Researcher: The target is a DUF1214 domain-containing protein from Pseudomonadota: MGALGGEELRPHLASITSRASIHSPEGHRHPLRRGRHPHAGEYKLKVNDVPVGGFWSISVYNADGYFEPNDLNAYSLNNVTAKKDKDCSIEVQFGGCTENSVNCLPIVQGWNYMVRLYRPHKETLDGAWKFPAAMLAK

The starting nanobody, numbered sequentially, is: EVQLVESGGGLVQPGGSLRLSCAASGYTFGIYYMGWYRQAPGKGREFVAAIFNNIILDYADSVKGRFTISRDNSKNTVYLQMNSLRAEDTAVYYCAAEDHSRIGGDYWGQGTQVTVSS

In silico complex, binder last:
């Protein structure tokens, strides 16, 4: 249950939460090398024409649902501050971030993210349009 | 923990003005979303205005053209300038903020009474 209570507090606000788990010991799989390359995948999503009257944001959280401090001081982005491609789409990268990365949010084991839609249009609420999921890219 | 401190409510005659303020404190990271809601006696809480950083998100139709939301990000303080007040604006006004640094980080102020009466 990743939705904020904000919909009750902000009737025009809807929150969409998606959690992507990086492999954990309880997942009964240990194919990944440790120590040489930290266990962190790179995930991407690309979105355009998000049906909101306001705007939208993406925030990344640790397994406990909090921001995890990082050297890039990067925790969230939104469609106003994010760099857009020529077709006005926005591509977001999760993990594998460097100082030169564009639209990149660092992740940790157990990470998840929340999409917050401000003044969502009907199609986001009835499911006719869905915010794209982050997909493993590396 | 985030705390919201509201001020500026009071009794005013129709056509008058009031300015509400709400200061946020106790956050570790920035507060992005702040807004105003109100609740009249016997009614549900309704949206009034919201701002994300310095970008105005929306006003309720009933207050457009009369109310202005603004924000001083250096103080994490949101304001509601209320002009041309009407009896129907009588309500407890609540500040709301969302601490984006945590899931479930919704906060409310204590409420400040605005009464528009001749």
């Amino acid at each position: 249950m990743g939705a904020l209570g904000g919909e009750e507090l902000r009737p025009h606000l809807a929150s969409i939460t998606s959690r992507a788990s990086i492999h954990s010991p309880e997942g009964h799989r240990h194919p990944l090398r440790r120590g040489r390359h930290p266990h962190a995948g790179e995930y991407k999503l690309k979105v355009n024409d998000v049906p909101v009257g306001g705007f939208w944001s993406i925030s990344v959280y640790n397994a406990d649902g909090y921001f995890e401090p990082n050297d890039l001081n990067a925790y969230s982005l939104n469609n106003v501050t994010a760099k857009k491609d020529k077709d006005c789409s926005i591509e977001v990268q999760f993990g594998g971030c460097t100082e030169n990365s564009v639209n990149c949010l660092p992740i940790v084991q157990g990470w998840n993210y929340m999409v917050r839609l401000y003044r969502p249009h009907k199609e986001t609420l009835d499911g006719a349009w869905k915010f794209p999921a982050a997909m493993l890219a590396k | 923990e985030v705390q919201l401190v509201e001020s500026g409510g009071g009794l005013v005659q129709p056509g008058g003005s009031l300015r509400l303020s709400c200061a946020a404190s106790g956050y570790t990271f920035g507060i992005y979303y702040m807004g105003w809601y109100r609740q009249a006696p016997g009614k549900g809480r309704e949206f009034v205005a919201a701002i994300f950083n310095n970008i105005i998100l929306d006003y309720a139709d009933s207050v457009k053209g009369r109310f202005t939301i603004s924000r001083d990000n250096s103080k994490n303080t949101v304001y509601l300038q209320m002009n041309s007040l009407r009896a129907e604006d009588t309500a407890v006004y609540y500040c709301a903020a969302e601490d984006h640094s945590r899931i479930g980080g919704d906060y409310w102020g204590q409420g400040t009474q605005v009464t528009v009466s001749s």

Modeller: Every structure and effect on binding here is a computed prediction, not a measurement.

Researcher: Round 1 changes binder Arg102 to Lys and Ile103 to Val in CDR3. The arginine touches target Tyr66; the isoleucine meets target Tyr61, Gly65 and Met114, with a backbone hydrogen bond to Gly65. What happens?

Modeller: The predicted effect is about neutral, so the starting design remains the baseline. Those contacts survive and Val103 adds target Ile22, suggesting that similar side chains are tolerated.

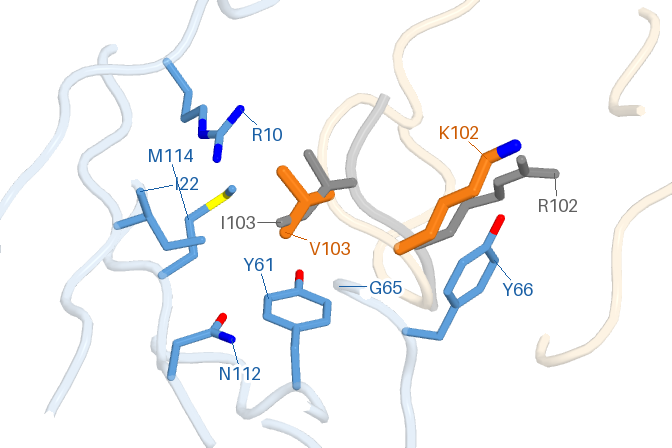
Arg102 to Lys and Ile103 to Val, old side chains gray and new orange, with target Tyr61, Tyr66 and Met114 in blue. The close-ups each come from a single predicted structure, whose polar contacts are dashed; a bond that most other predictions lack is treated as absent in the text.

Researcher: Round 2 changes Asp58 to Phe in CDR2 and Asp106 to Gln in CDR3. Asp58 forms a salt bridge with target Arg119; Asp106 has no stable partner.

Modeller: The predicted effect is positive, and both mutations enter the baseline. In a shifted pose, Phe58 rests against target Gly54 and Phe55, and Gln106 hydrogen-bonds to target Ser15. A ring may suit this patch better than a charge, though neither mutation is isolated.

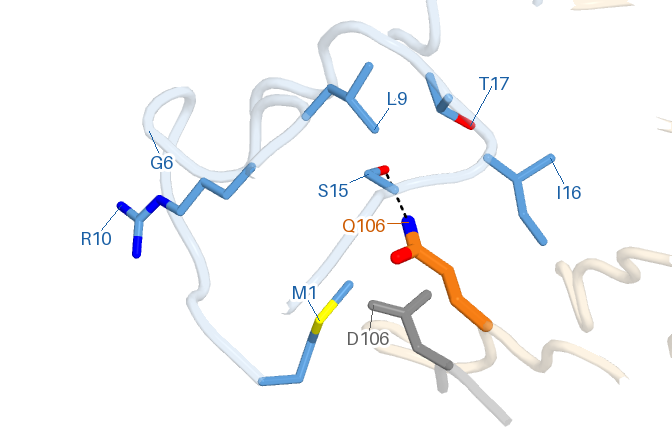
Asp106 to Gln near target Arg10, Ser15 and Thr17.

Researcher: Round 3 tries Phe52 to Trp and Ile56 to Glu in CDR2, with Glu98 to Met in CDR3. Phe52 touches target Phe55 and Asn78, and Ile56 target Val80. Glu98 meets target Ile16 and hydrogen-bonds to Thr17 and Tyr118.

Modeller: Their predicted effect is strongly negative. Trp52 meets target Phe55 and Ser57, Glu56 target Val80 and Thr81, and Met98 target Arg116 and Tyr118. Losing hydrogen bonds and placing a charge against valine are plausible costs.

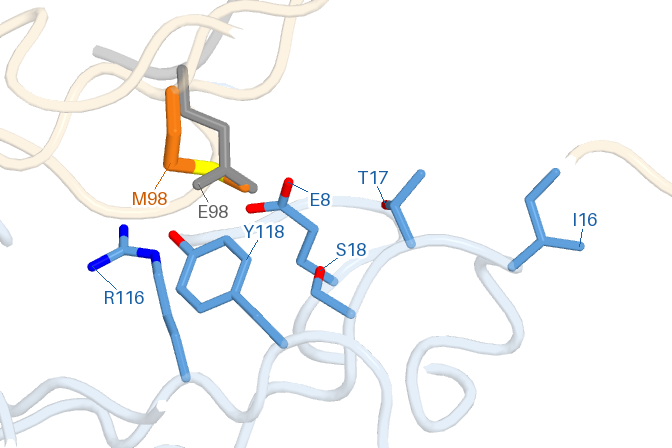
Glu98 to Met near target Thr17, Arg116 and Tyr118.

Researcher: What about round 4, Ile56 to Arg and Arg102 to Glu? The originals touch target Val80 and Tyr66, respectively.

Modeller: The predicted effect is sharply negative. No reliable placement emerges, so contacts cannot show whether the added charge or the reversed one matters more.

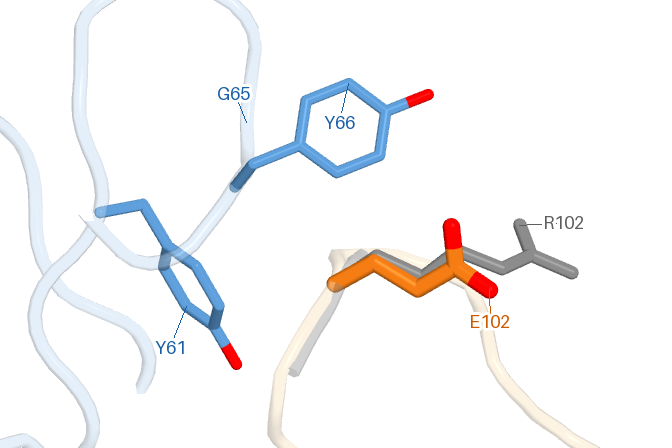
Arg102 to Glu with target Tyr61, Gly65 and Tyr66.

Researcher: Round 5 combines Tyr33 to Phe in CDR1 with Ser101 to Arg and Gly104 to Leu in CDR3. Tyr33 touches target Ile16, Phe55 and Tyr118, Ser101 pairs backbones with target Phe67, and Gly104 has no regular partner.

Modeller: This has a large negative predicted effect. Phe33 retains only target Tyr118, Arg101 keeps the backbone bond, and Leu104 finds no lasting contact. Reduced packing or lost glycine flexibility could contribute.

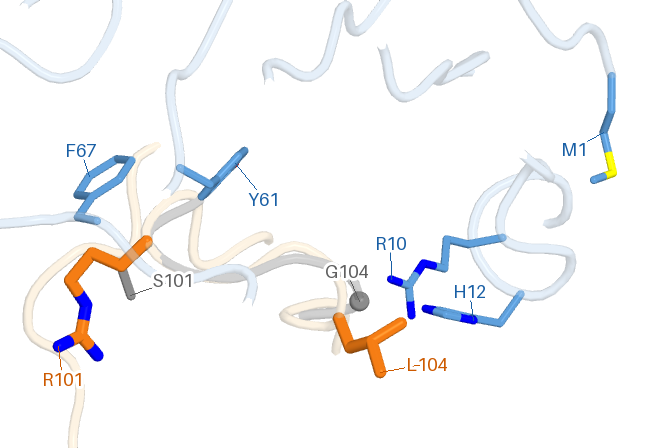
Ser101 to Arg and Gly104 to Leu near target Tyr61 and Phe67.

Researcher: Round 6 makes Gly35 to Asp in CDR1, Phe52 to Tyr and Phe58 to Tyr. Gly35 lacks a stable contact; both rings touch target Phe55, with Phe52 also reaching target Asn78 and Phe58 target Gly54.

Modeller: Together they have a positive predicted effect and join the baseline. Asp35 and binder Glu98 form salt bridges with target Arg10. Both rings keep their partners, and Tyr58 hydrogen-bonds to the target backbone at Gly54 and Phe55. Adding polar bonds while preserving packing may explain the gain.

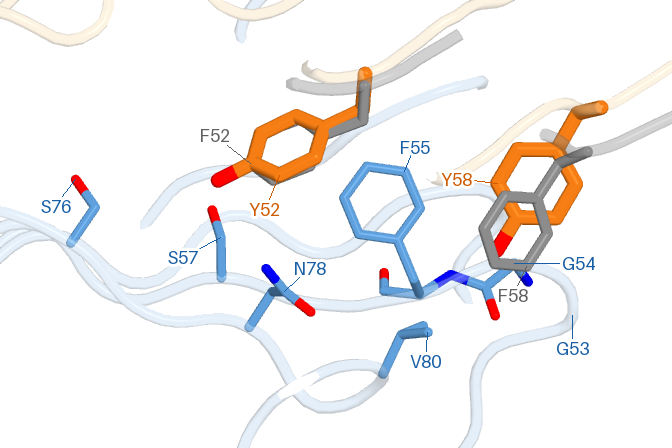
Phe52 to Tyr and Phe58 to Tyr beside target Gly54, Phe55 and Asn78.

Researcher: Round 7 tries Asp35 to Gly, Tyr58 to Gly and Gln106 to Glu. The first two hold the contacts just described, while Gln106 now bonds to target Leu9's backbone.

Modeller: The predicted effect is heavily negative. The binder moves, Gly35 has no salt bridge, Gly58 only grazes target Arg119, and Glu106 meets target Leu13. Removing both ring and bridge probably costs support.

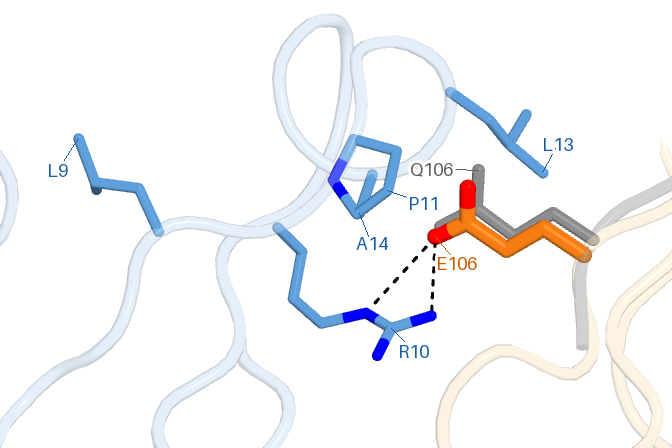
Gln106 to Glu near target Leu9, Arg10 and Leu13.

Researcher: Round 8 brings Tyr33 to Asp, Met34 to Thr and Tyr58 to Phe. Tyr33 touches target Phe55 and Tyr118, Met34 has no consistent partner, and Tyr58 makes those bonds to the target backbone.

Modeller: Here the predicted effect is positive, and all three carry forward. The pose changes: Asp33 hydrogen-bonds to target Tyr118, Phe58 meets target Gly53, Tyr118 and Arg119, and Thr34 stays unengaged. Binder Ile31, Ile55 and Leu57 gain target Phe67, Val80 and Phe55, respectively. That hydrophobic packing may outweigh the lost bonds.

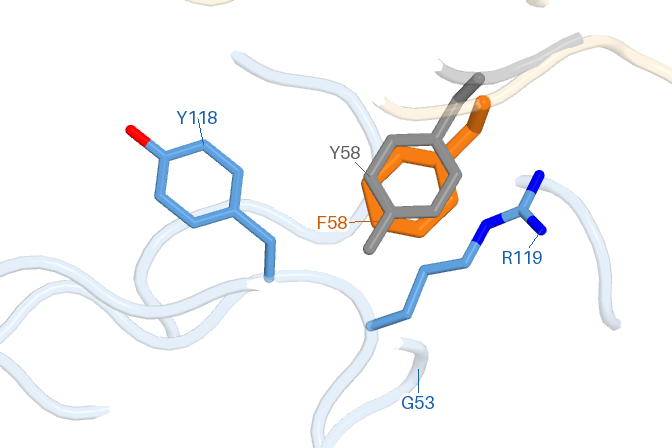
Tyr58 to Phe near target Gly53, Tyr118 and Arg119, with the old binder overlaid on the new pose.

Researcher: Round 9 changes Ile55 to Val, Ser101 to Arg and Gln106 to Arg. Binder Ile55 touches target Phe55 and Val80, Ser101 bonds to target Phe67, and Gln106 now lacks a stable partner.

Modeller: A strongly negative predicted effect follows. Arg101 keeps its backbone bond, but the binder shifts, Val55 disengages, and Arg106 lies against target Arg10. Charge repulsion and lost packing are likely contributors.

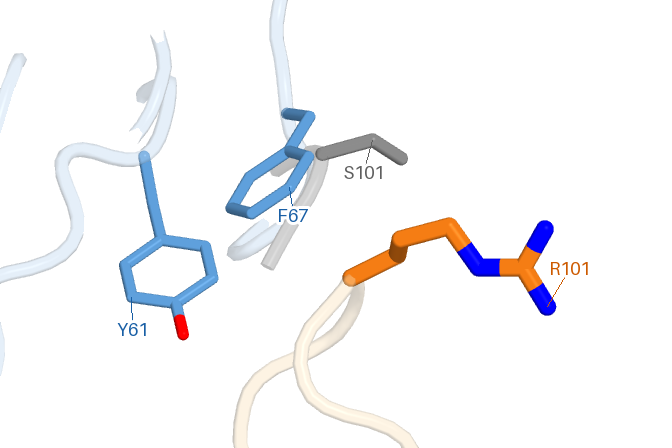
Ser101 to Arg beside target Tyr61 and Phe67.

Researcher: And round 10, Phe58 to Trp with Ser101 to Lys? Phe58 sits against target Gly53, Tyr118 and Arg119, and Ser101 against target Phe67.

Modeller: The predicted effect is negative. Trp58 trades target Gly53 for His12, while Lys101 keeps the backbone bond. Binder Phe29 leaves target Phe67 and Tyr75, so the larger side chains may force a less suitable pose.

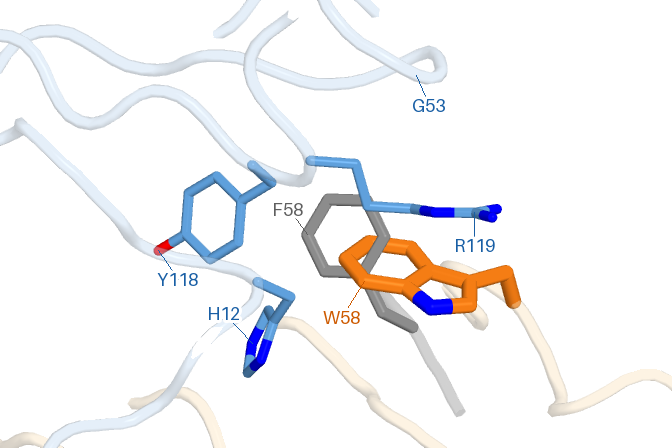
Phe58 to Trp near target His12, Tyr118 and Arg119.

Researcher: Round 11 takes Tyr52 to Val, Ile55 to Val and His100 to Val. The first two touch target Phe55, with Ile55 also on target Val80. His100, in CDR3, hydrogen-bonds to target Arg116 and Tyr118, and through its backbone to Tyr61.

Modeller: The predicted effect is negative by a wide margin. In an altered pose, Val52 meets target Phe55 and Tyr118, and Val55 loses contact. Val100 still touches target Arg116 but keeps only the backbone bond. Valine probably lacks the reach and polarity used here.

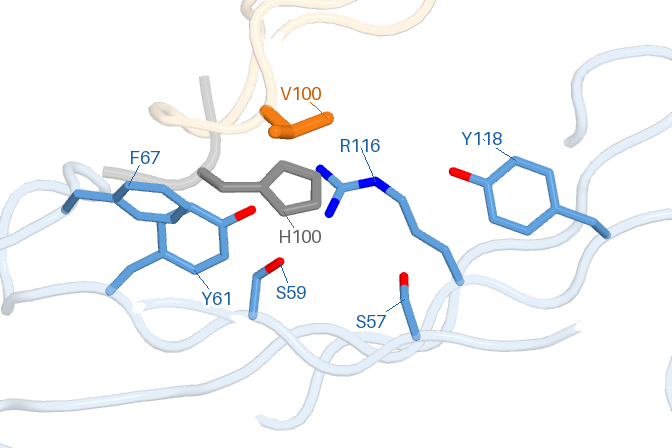
His100 to Val among target Tyr61, Arg116 and Tyr118.

Researcher: Round 12 tries Asp35 to Gly, Tyr59 to Ser and Arg102 to Gln. Asp35 now has no lasting contact, Tyr59 in CDR2 brushes target Arg119, and Arg102 touches target Tyr66.

Modeller: Their predicted effect is deeply negative. The binder cannot be placed with confidence, leaving the cause unresolved.

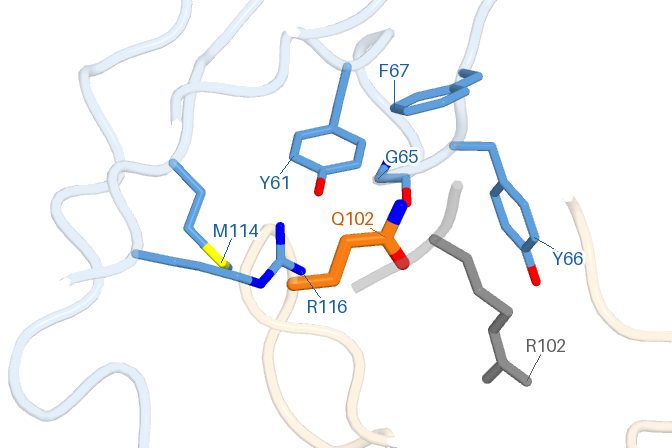
Arg102 to Gln, overlaid on the earlier pose, near target Tyr61, Tyr66 and Phe67.

Researcher: Round 13 combines Asp35 to Gly, Ile55 to Arg and Ile103 to Leu. Asp35 is unengaged, Ile55 touches target Phe55 and Val80, and Ile103 target Tyr61, Gly65 and Met114.

Modeller: The predicted effect is strongly negative. The pose moves, Gly35 has no partner, Arg55 merely skims target Thr81, and Leu103 exchanges target Met114 for Ile22. A charge at binder position 55 probably suits the hydrophobic patch poorly.

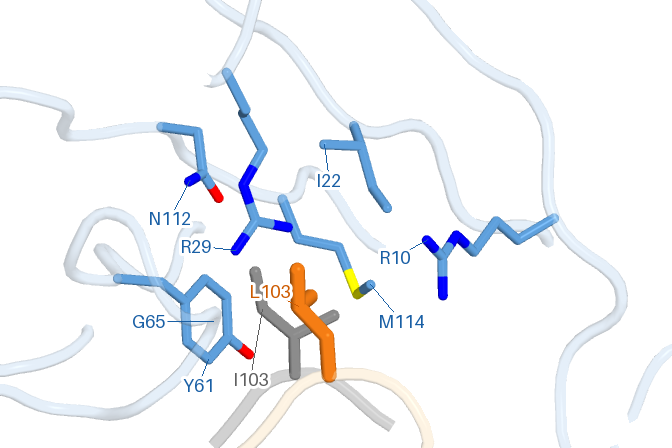
Ile103 to Leu near target Ile22, Tyr61 and Met114.

Researcher: Round 14 starts from those same contacts, with Asp35 to His, Ile55 to Trp and Ile103 to Leu. How does it fare?

Modeller: It too has a large negative predicted effect. His35 touches target Tyr118, Trp55 trades target Phe55 for Thr81, and Leu103 keeps isoleucine's partners while adding target Ile22. Binder Leu57 loses target Phe55 and Tyr118, suggesting that added bulk displaces CDR2.

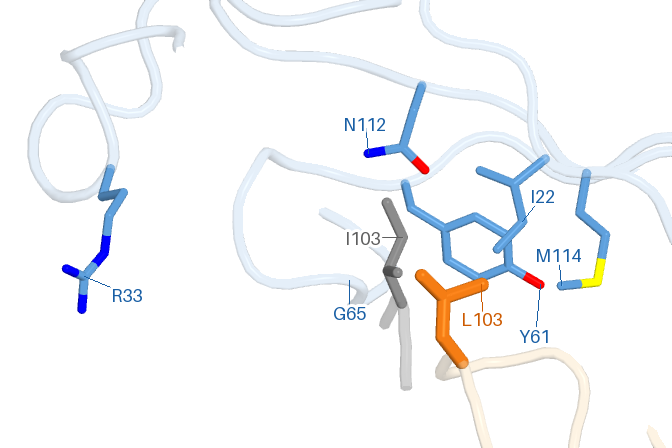
Ile103 to Leu beside target Ile22, Gly65 and Met114.

Researcher: Round 15 makes Phe58 to Gly, Arg102 to Pro and Gln106 to Glu. Phe58 touches target Gly53, Tyr118 and Arg119, Arg102 target Tyr66, and Gln106 nothing consistently.

Modeller: The predicted effect is severely negative, and no dependable pose results. Losing the ring or constraining CDR3 with proline could be responsible, but there are no contacts to check.

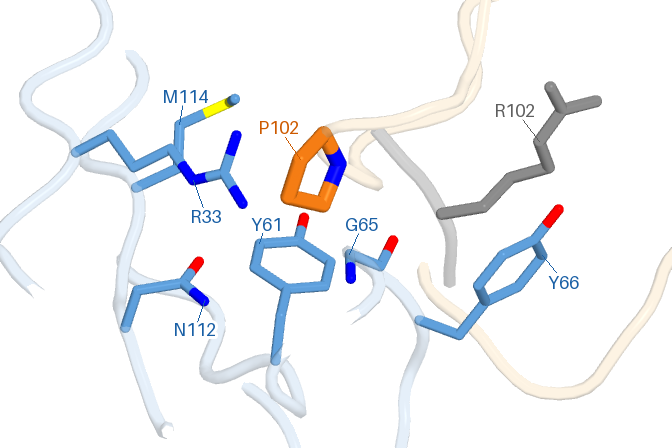
Arg102 to Pro, overlaid on the earlier pose, near target Tyr61, Gly65 and Tyr66.

Researcher: Round 16 changes Asp33 to Tyr, Asp35 to Gly and Ile103 to Pro. Asp33 bonds to target Tyr118, Asp35 is unengaged, and Ile103 touches target Tyr61 and Met114 while pairing backbones with Gly65.

Modeller: These give a strongly negative predicted effect. The binder shifts, Tyr33 meets target Ile16, Phe55 and Tyr118, and Gly35 stays free. Pro103 touches target Gly65 and Tyr66 but lacks the amide hydrogen for the backbone bond, a likely cost.

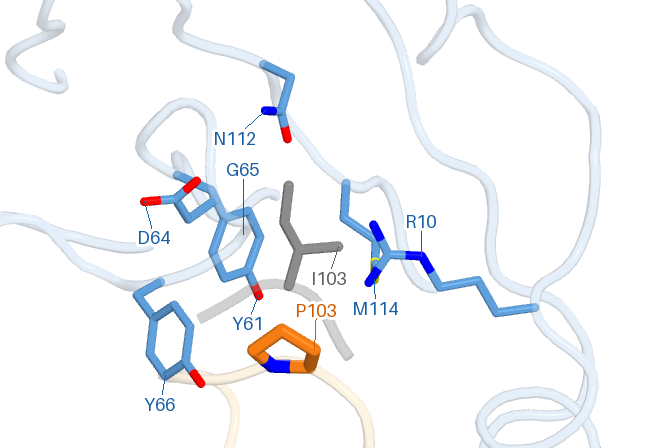
Ile103 to Pro near target Tyr61, Gly65 and Tyr66.

Researcher: Which design comes out best overall?

Modeller: The round 8 design, whose predicted binding is far better than the starting design's, with a confidently modelled interface. It carries Tyr33 to Asp, Met34 to Thr, Gly35 to Asp, Phe52 to Tyr, Asp58 to Phe and Asp106 to Gln: EVQLVESGGGLVQPGGSLRLSCAASGYTFGIYDTDWYRQAPGKGREFVAAIYNNIILFYADSVKGRFTISRDNSKNTVYLQMNSLRAEDTAVYYCAAEDHSRIGGQYWGQGTQVTVSS

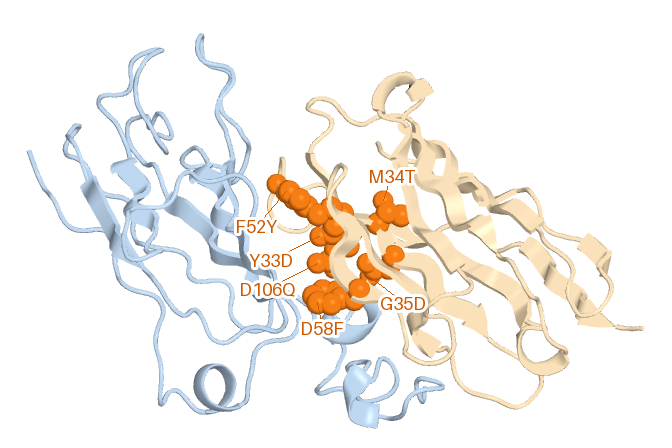
The final complex, target pale blue and binder pale orange, with side chains that differ from the start as orange spheres.

Researcher: What does this target want from a binder?

Modeller: The predictions favor hydrophobic side chains in two patches: binder Phe29 and Ile31 against target Phe67 and Tyr75, and binder Tyr52, Ile55, Leu57 and Phe58 across target Phe55, Val80 and Tyr118. They favor polar partners for target Arg116 and Tyr118, supplied by binder Asp33, Glu98 and His100. They also favor a small Ser101 and a branched Ile or Val at 103, pairing backbones with target Phe67 and Gly65, with Arg or Lys between them against target Tyr66.

Because the mutations come in groups, individual blame is uncertain. Still, the predictions argue against replacing binder Ile55, or putting Gly or Trp at 58, long basic residues at 101, or proline at 102 or 103. They also favor keeping Asp35: every variant that removes it fares far worse, although the final contacts do not explain why.